The surface we set out to cover lay on an acylphosphatase from Microbacteriaceae. It consisted of one face of a helix and the glycine-rich loop leading into it, bordered by a second loop and by short stretches of strand. The binder was a helical minibinder of 93 residues, which met this surface with its first and third helices.

Here was the target: MRFVRVIVRGRVQGVGFRWFARSMAQEHDVSGWVRNRPDGSVEAELCGTADAVDAVLAALRRGPAGAHVRTVESEDATGTPSAGFEIRPTD

And here was the starting binder: SEEEERKALAALDRLLDKANRLVKKEFRKKYKKLKNEKEARKVVRKLVKKYGKKALKELRKVDPKGRVEKLFLKYVKNMPDYVFSSVKKEFEQ

Predicted structure:
């Protein structure tokens, strides 16, 4: 199992990015959450098999139609993964 | 135009958030005591249909050409499963 924290930068808010991320997580059976940050980035945590997490990360780098993803930064995380995938309020 | 598409996407983003929030709020207010998962799923589907329909009417005001309507409907179609998984934790507490 892999558990990563992700920061997505670019034109990534106001384009349905969080709902795109939820769809990809559901498709690949990845749990965690996603939220908009006040600085314009999108933050997520992803937990699943290594292959599933890598597939979601690849999808986030592409982004949905209308997004322009400049960077996707990830690092290993710790803690207790949730059972589902949540869209959280802006921090 | 690019500006029209950007406005339509911004509306899509806001209206999905609003629909999700309103569905969860009404479910928690009126139906939080349901113990039957099958009945809870039926209620969530009804609420998503209600608030999804309202959100679509608002989307069409901003996006009369339907630039993002198919994408919006795709996300609304998947919203019942998302909403139910989000509220299921409350049944188990």
């Amino acid at each position: 199992m892999r558990f990563v924290r992700v920061i997505v930068r670019g034109r990534v808010q106001g384009v349905g990015f969080r709902w795109f991320a939820r769809s990809m997580a559901q498709e690949h059976d990845v749990s965690g959450w996603v939220r908009n940050r006040p600085d314009g980035s999108v933050e997520a945590e992803l937990c699943g098999t290594a292959d599933a997490v890598d597939a979601v990360l690849a999808a986030l780098r592409r982004g949905p139609a209308g997004a322009h993803v400049r960077t996707v930064e990830s690092e290993d995380a710790t803690g207790t993964p949730s059972a589902g995938f949540e869209i959280r309020p802006t921090d | 135009s690019e500006e029209e598409e950007r406005k339509a996407l911004a509306a899509l983003d806001r209206l999905l958030d609003k629909a999700n929030r309103l569905v969860k709020k009404e479910f928690r207010k009126k139906y939080k005591k349901l113990k039957n998962e099958k009945e809870a799923r039926k209620v969530v589907r009804k609420l998503v249909k209600k608030y999804g329909k309202k959100a679509l009417k608002e989307l069409r005001k901003v996006d009369p050409k339907g630039r993002v309507e198919k994408l919006f409907l795709k996300y609304v179609k998947n919203m019942p499963d998302y909403v139910f998984s989000s509220v299921k934790k409350e049944f188990e507490q």

Every structure and every outcome here came from computation, and none was measured at the bench. Each mutant carried one substitution, made in the running best and compared with it.

## Mutant 1: D13R

The D13R variant was one to drop, predicted to bind far worse. In the binder's first helix, D13 had nestled against target G14 and G16, hydrogen-bonded to the G16 backbone and formed a salt bridge with target R18. The arginine mutant could not be placed reliably, so its contacts were unknown. Presumably a long, positive side chain suited neither the close-fitting loop nor the neighbouring charge.

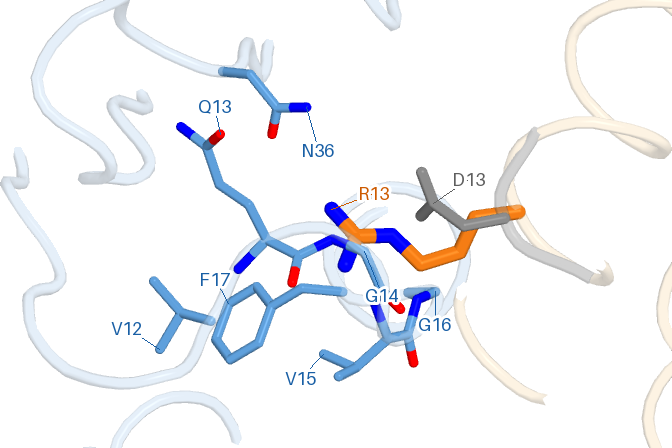
D13R laid onto the earlier pose near target G14, V15 and G16, with the old side chain gray, the new one orange and target residues blue. In every panel, a dashed line is a polar contact in that particular model; some don't hold up in repeat predictions, and the text doesn't count them.

## Mutant 2: Y75W

With Y75W, predicted binding weakened sharply. Y75, in the binder's third helix, had rested against target W19 and F20, and so did the tryptophan. Elsewhere, binder K89 picked up target A83, and binder D17 lost its hydrogen bond to target W19. Those changes hardly explained so large a fall, though the bigger ring may have fitted awkwardly.

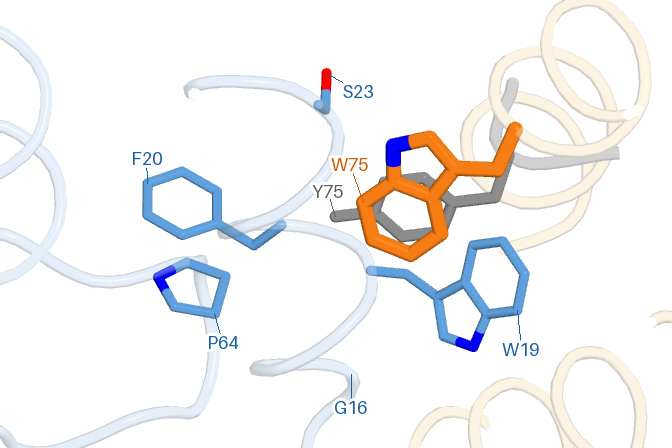
Y75W beside target W19, F20 and S23.

## Mutant 3: A10E

The A10E variant, built from the running best, was modelled as neither a stronger nor a weaker binder. Position 10, in the first helix, hydrogen-bonded to target G14 backbone to backbone, and glutamate did that just as alanine had. The bond from binder D17 to target W19 disappeared here too, at no evident cost. Alanine stayed.

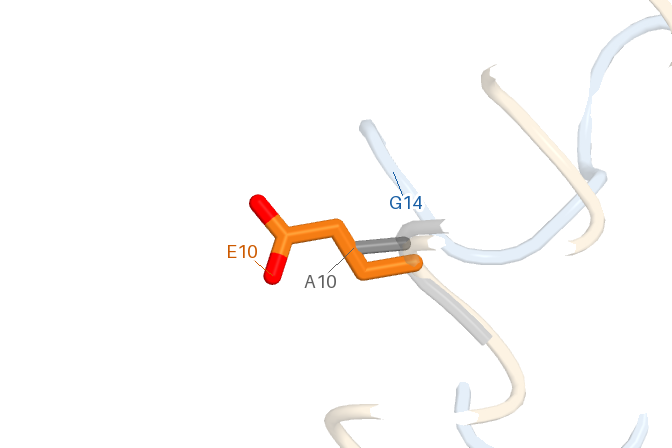
A10E next to target G14.

## Mutant 4: D17N

D17N rendered the binder far less potent in the prediction. From the first helix, D17 had made a salt bridge with target R18 and a hydrogen bond with target W19. Asparagine, similar in shape but neutral, kept the hydrogen bond and gave up the salt bridge. That pointed to the negative charge as the valuable part of this side chain.

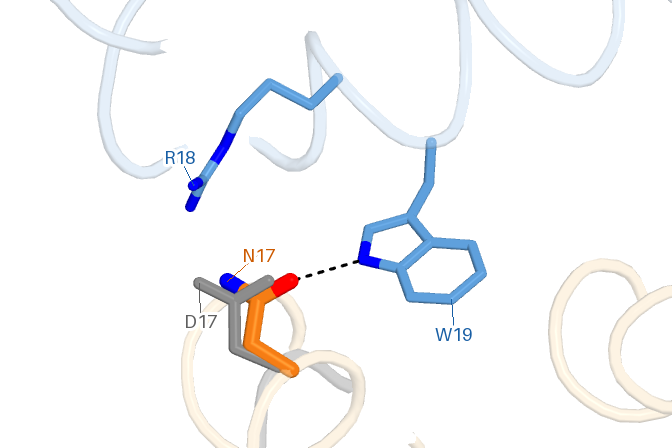
D17N with target R18 and W19.

## Mutant 5: M79H

Binding was computed for M79H, and the substitution hurt it. The methionine, in the third helix, had lain against target W19. Histidine met target P89 instead, with the binder in a different pose. A flexible, nonpolar chain probably followed the tryptophan's surface better than a rigid, polar ring could.

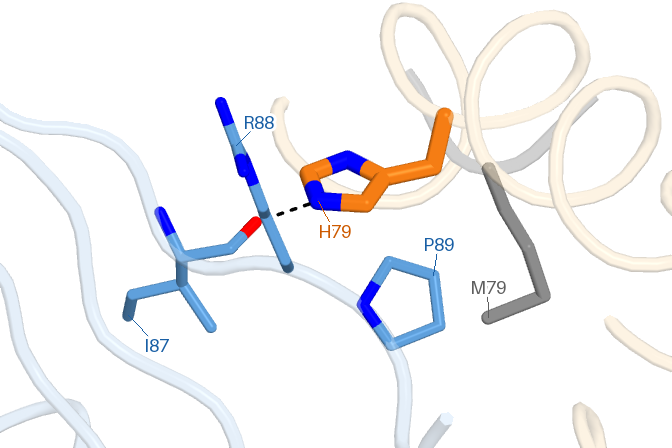
M79H near target I87, R88 and P89, with the old binder laid onto the new pose.

## Mutant 6: A10Q

The prediction for A10Q was roughly affinity-neutral. Glutamine preserved alanine's backbone hydrogen bond to target G14, while binder D17 again let go of target W19. As with glutamate, a contact made through the main chain seemed indifferent to the side chain. The starting design remained the running best.

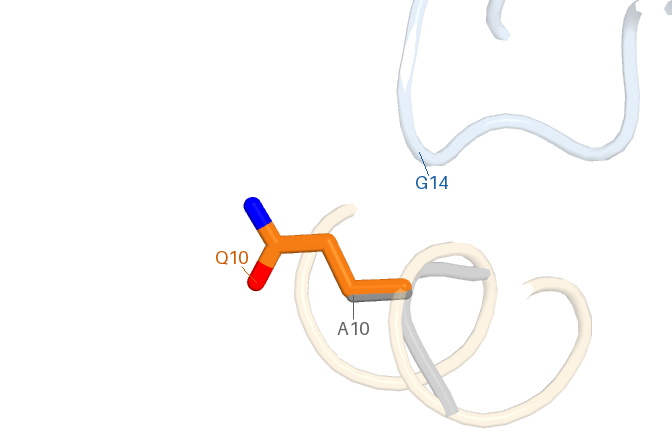
A10Q next to target G14.

## Mutant 7: N78E

The N78E variant was a keeper, expected to bind the target better. In the third helix, asparagine had only grazed target S23, whereas glutamate hydrogen-bonded to it. Binder K74 also gained a hydrogen bond to that serine, although the one from binder D17 to target W19 was lost. The longer reach and the carboxylate, a good acceptor, plausibly helped secure this polar spot. This mutant became the running best.

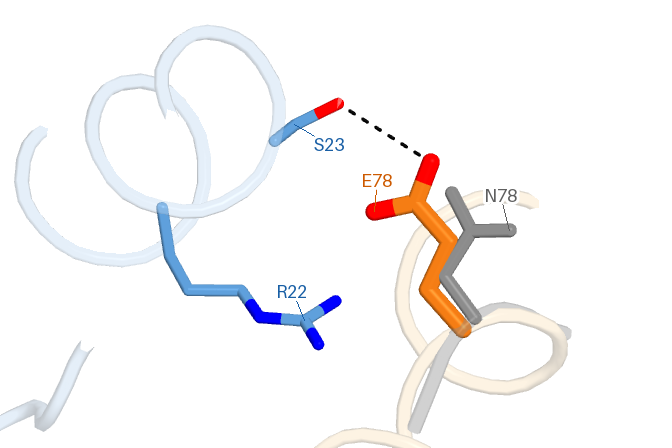
N78E beside target R22 and S23.

## Mutant 8: D13S

With D13S, modelled binding fell steeply. Serine offered target R18 a hydrogen bond in place of the salt bridge, and lost aspartate's packing against target G14 and G16 and its bond to the G16 backbone. Binder R6 now leaned on target R11, and binder D17 regained target W19, but that did not compensate. Taken with the arginine mutant, this suggested that position 13 needed aspartate's charge, its fit, or both.

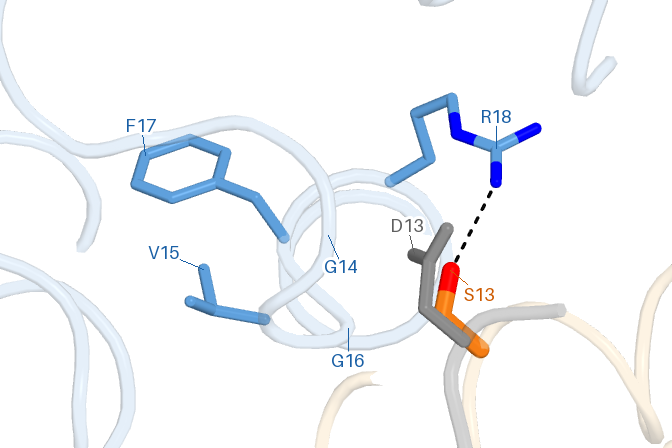
D13S with the target stretch from G14 to R18.

## Mutant 9: L71E

Built from the running best, the L71E variant came out as the stronger predicted binder. Leucine, in the third helix, had made no lasting contact with the target, while glutamate brushed the target loop at P64 and A65. Binder L9 also gained packing against target V15, and binder D17 recovered its hydrogen bond to target W19. With so light a direct touch, the benefit may have come from subtly better seating. E71 was carried forward alongside E78.

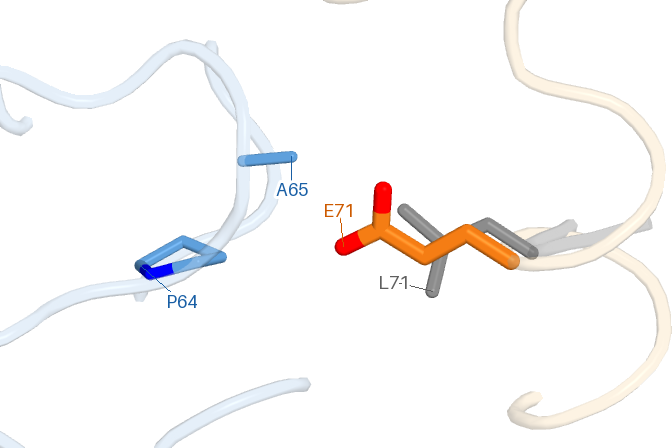
L71E beside target P64 and A65.

## Mutant 10: E2K

E2K left the binder less potent, as modelled. Near the start of the first helix, neither glutamate nor lysine held any consistent contact with the target, yet the binder took a different pose. The charge reversal might have acted at a distance, but the contacts offered no explanation.

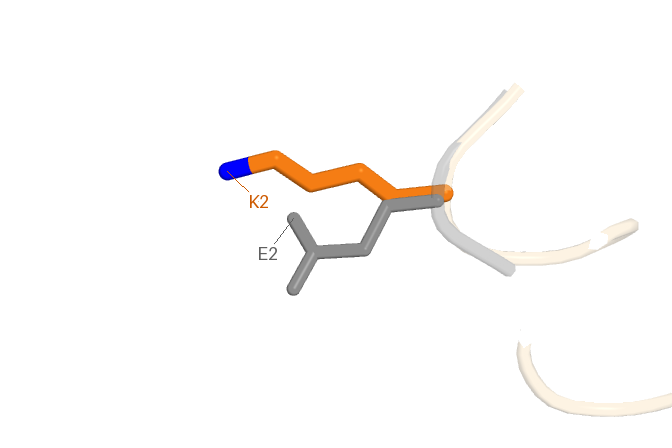
E2K with the old binder laid onto the new pose and no target residue close enough to draw.

## Mutant 11: Y82K

When Y82K was evaluated, it hurt predicted binding. The tyrosine, in the third helix, had lain against target W19, R22, E86 and I87 and hydrogen-bonded to the I87 backbone. Lysine kept that bond, formed a salt bridge with target E86 and touched target P89. The pose shifted: binder R6 moved from target R11 to A65, binder A10 and L12 met target V15 and W19 respectively, and binder L9 left target V15 and G66. A new charge pair apparently could not replace the ring's broad packing.

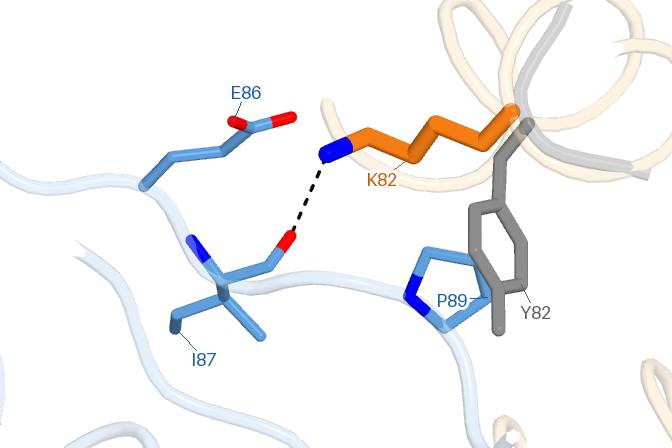
Y82K near target E86, I87 and P89, with the old binder laid onto the new pose.

## Mutant 12: L9W

The computed verdict on L9W was about neutral for affinity. Leucine, in the first helix, had sat against target V15 and G66. Tryptophan kept both and added target A65. There seemed to be room for a larger hydrophobic side chain but no reward for it, so leucine stayed.

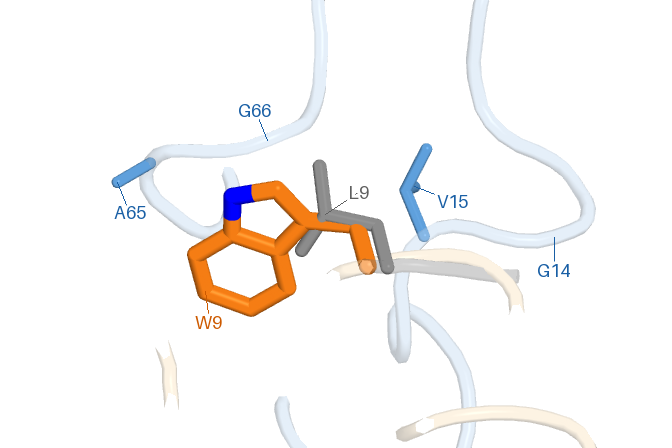
L9W among target G14, V15, A65 and G66.

## Mutant 13: R6Q

The R6Q variant brought no real gain or loss in predicted binding. R6, in the binder's first helix, had pressed against target R11, putting like charges close together. Glutamine only skimmed that residue. Relief from repulsion may have offset the lost packing, or perhaps neither mattered much. Arginine was retained.

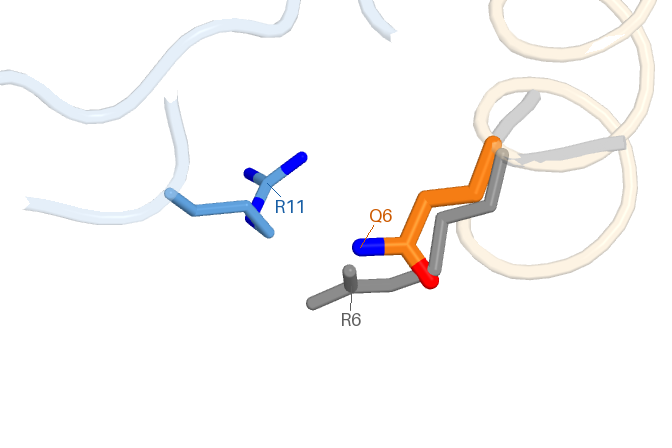
R6Q next to target R11.

## Mutant 14: Y75V

With Y75V, binding was expected to weaken greatly. Tyrosine had spanned target W19, F20 and S23 in the running best, but valine scarcely reached W19, and the binder adopted another pose. Since the larger tryptophan had also fared badly, this aromatic patch appeared to call for something close to tyrosine's size and shape.

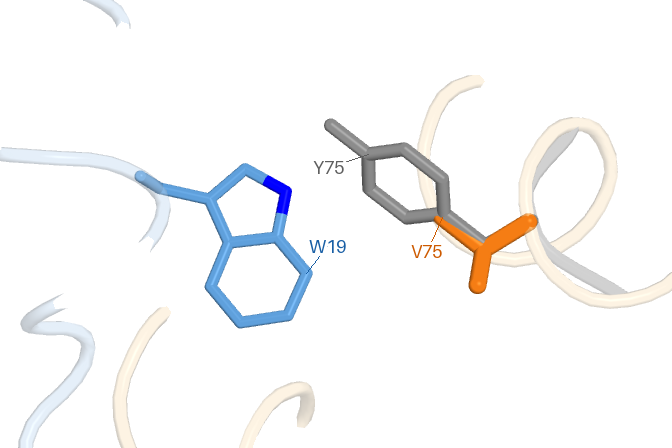
Y75V near target W19, with the old binder laid onto the new pose.

## Mutant 15: L12I

Made from the running best, the L12I variant was by far the weaker binder in the model. Leucine, in the first helix, had just brushed target G16, and isoleucine made no stable contact. So faint a touch could hardly account for the result. Isoleucine branches closer to the backbone, which might have disturbed the helix or the binder's own packing.

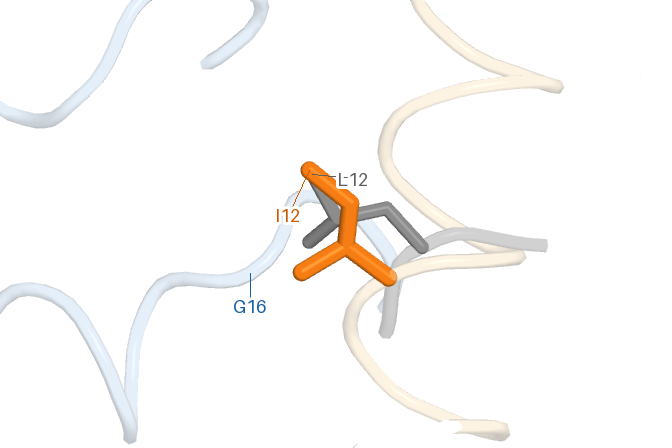
L12I near target G16.

## Mutant 16: L16W

L16W made the binder much less potent by prediction. The leucine, in the first helix, had rested on target W19. Tryptophan still touched it and also reached target I87, R88 and P89, but the pose shifted. Binder L9 came away from target V15 and G66, binder R6 left target R11 for A65 and G66, and binder L12 met target W19. The added bulk probably levered the binder out of a better fit.

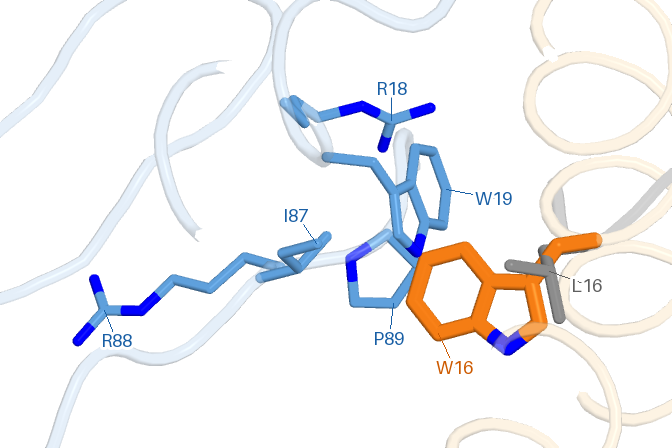
L16W near target W19, I87, R88 and P89, with the old binder laid onto the new pose.

## Mutant 17: M79W

Binding was modelled for M79W, which harmed it. Like histidine before it, tryptophan traded methionine's contact with target W19 for one with target P89, in a different pose. Because both a polar ring and a largely hydrophobic one did this, shape looked a likelier cause than polarity.

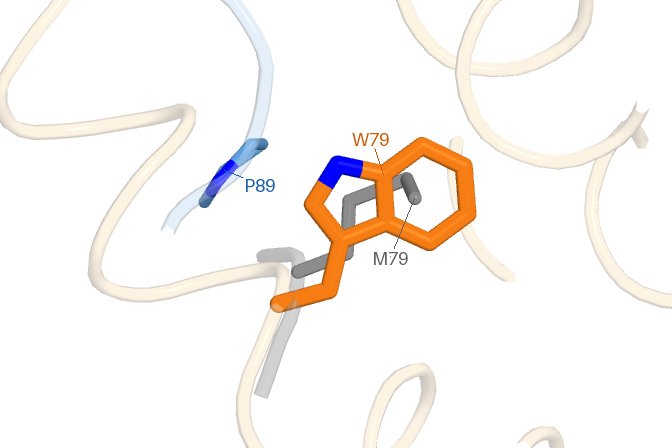
M79W near target P89, with the old binder laid onto the new pose.

## Mutant 18: L12Q

L12Q was predicted to be strongly affinity-reducing. Glutamine lightly touched target V15 as well as G16, which leucine had grazed, but binder A10 lost its backbone hydrogen bond to target G14. Together with the isoleucine result, this suggested that leucine helped hold the first helix in position against the target loop, despite making little contact itself.

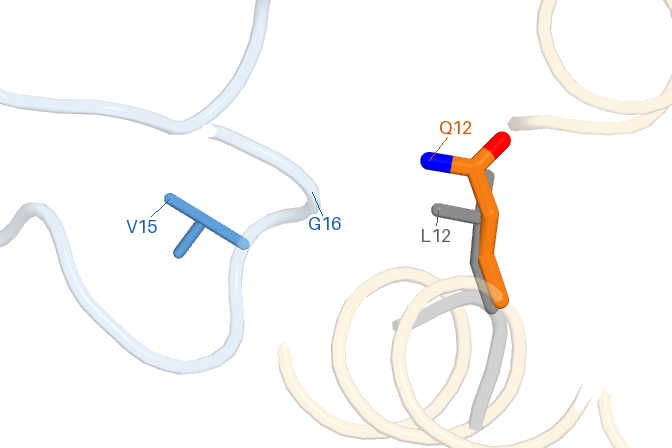
L12Q beside target V15 and G16.

## Mutant 19: Y82F

The Y82F variant was about even with the running best in computed binding. Phenylalanine kept tyrosine's packing against target W19, R22, E86 and I87 but, lacking the hydroxyl, lost the hydrogen bond to the I87 backbone. Lysine had kept such a bond and done worse, so the ring seemed to be what counted. Tyrosine stayed.

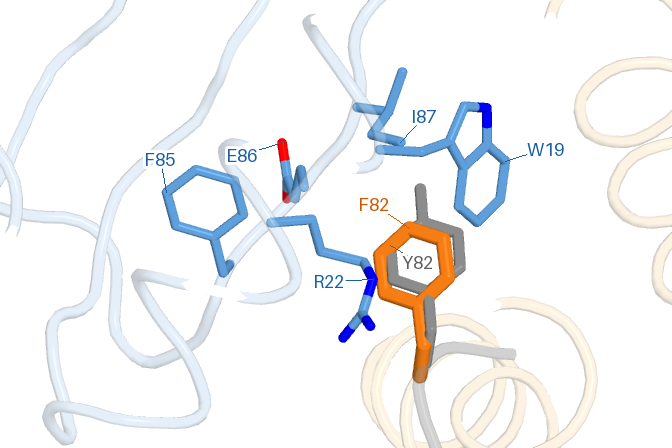
Y82F among target W19, R22, E86 and I87.

## What the predictions favored

The best design overall carried N78E and L71E, and was predicted to bind far better than the start, with a confidently modelled interface.

Here was its sequence: SEEEERKALAALDRLLDKANRLVKKEFRKKYKKLKNEKEARKVVRKLVKKYGKKALKELRKVDPKGRVEKEFLKYVKEMPDYVFSSVKKEFEQ

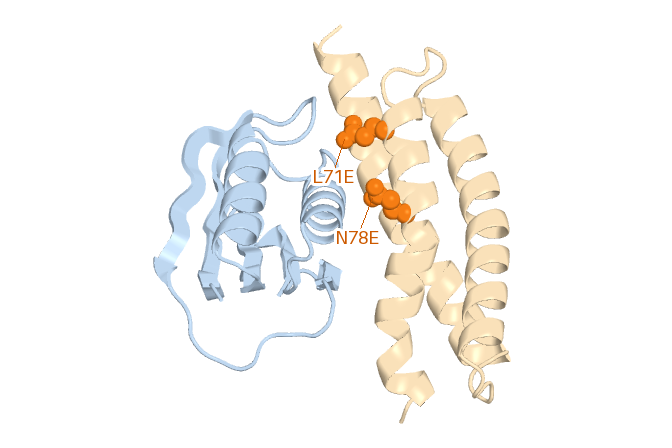
The whole final complex, with the target pale blue, the binder pale orange and the side chains that differ from the start as orange spheres.

So what did this target want from a binder? On the first helix, the predictions favored aspartates at 13 and 17, both paired with target R18, with D13 also fitted against the glycine-rich loop. They favored leucine at 12, perhaps as structural support. Around target W19, where binder N20 also rested, they preferred closely matched shapes: leucine at 16, tyrosine at 75, methionine at 79, and either tyrosine or phenylalanine at 82. On the third helix they also rewarded glutamate at 78, bonding to target S23, and at 71, beside target P64 and A65.

Binder positions 6, 9 and 10 tolerated the substitutions tried. The things to avoid, by these predictions, were removing the negative charges facing target R18, replacing L12, putting rings at 16 or 79, changing the size of the side chain at 75, losing the ring at 82, and reversing the charge at 2. Extra contacts alone were no guarantee, and every mutant that moved the binder to another pose was predicted to bind worse.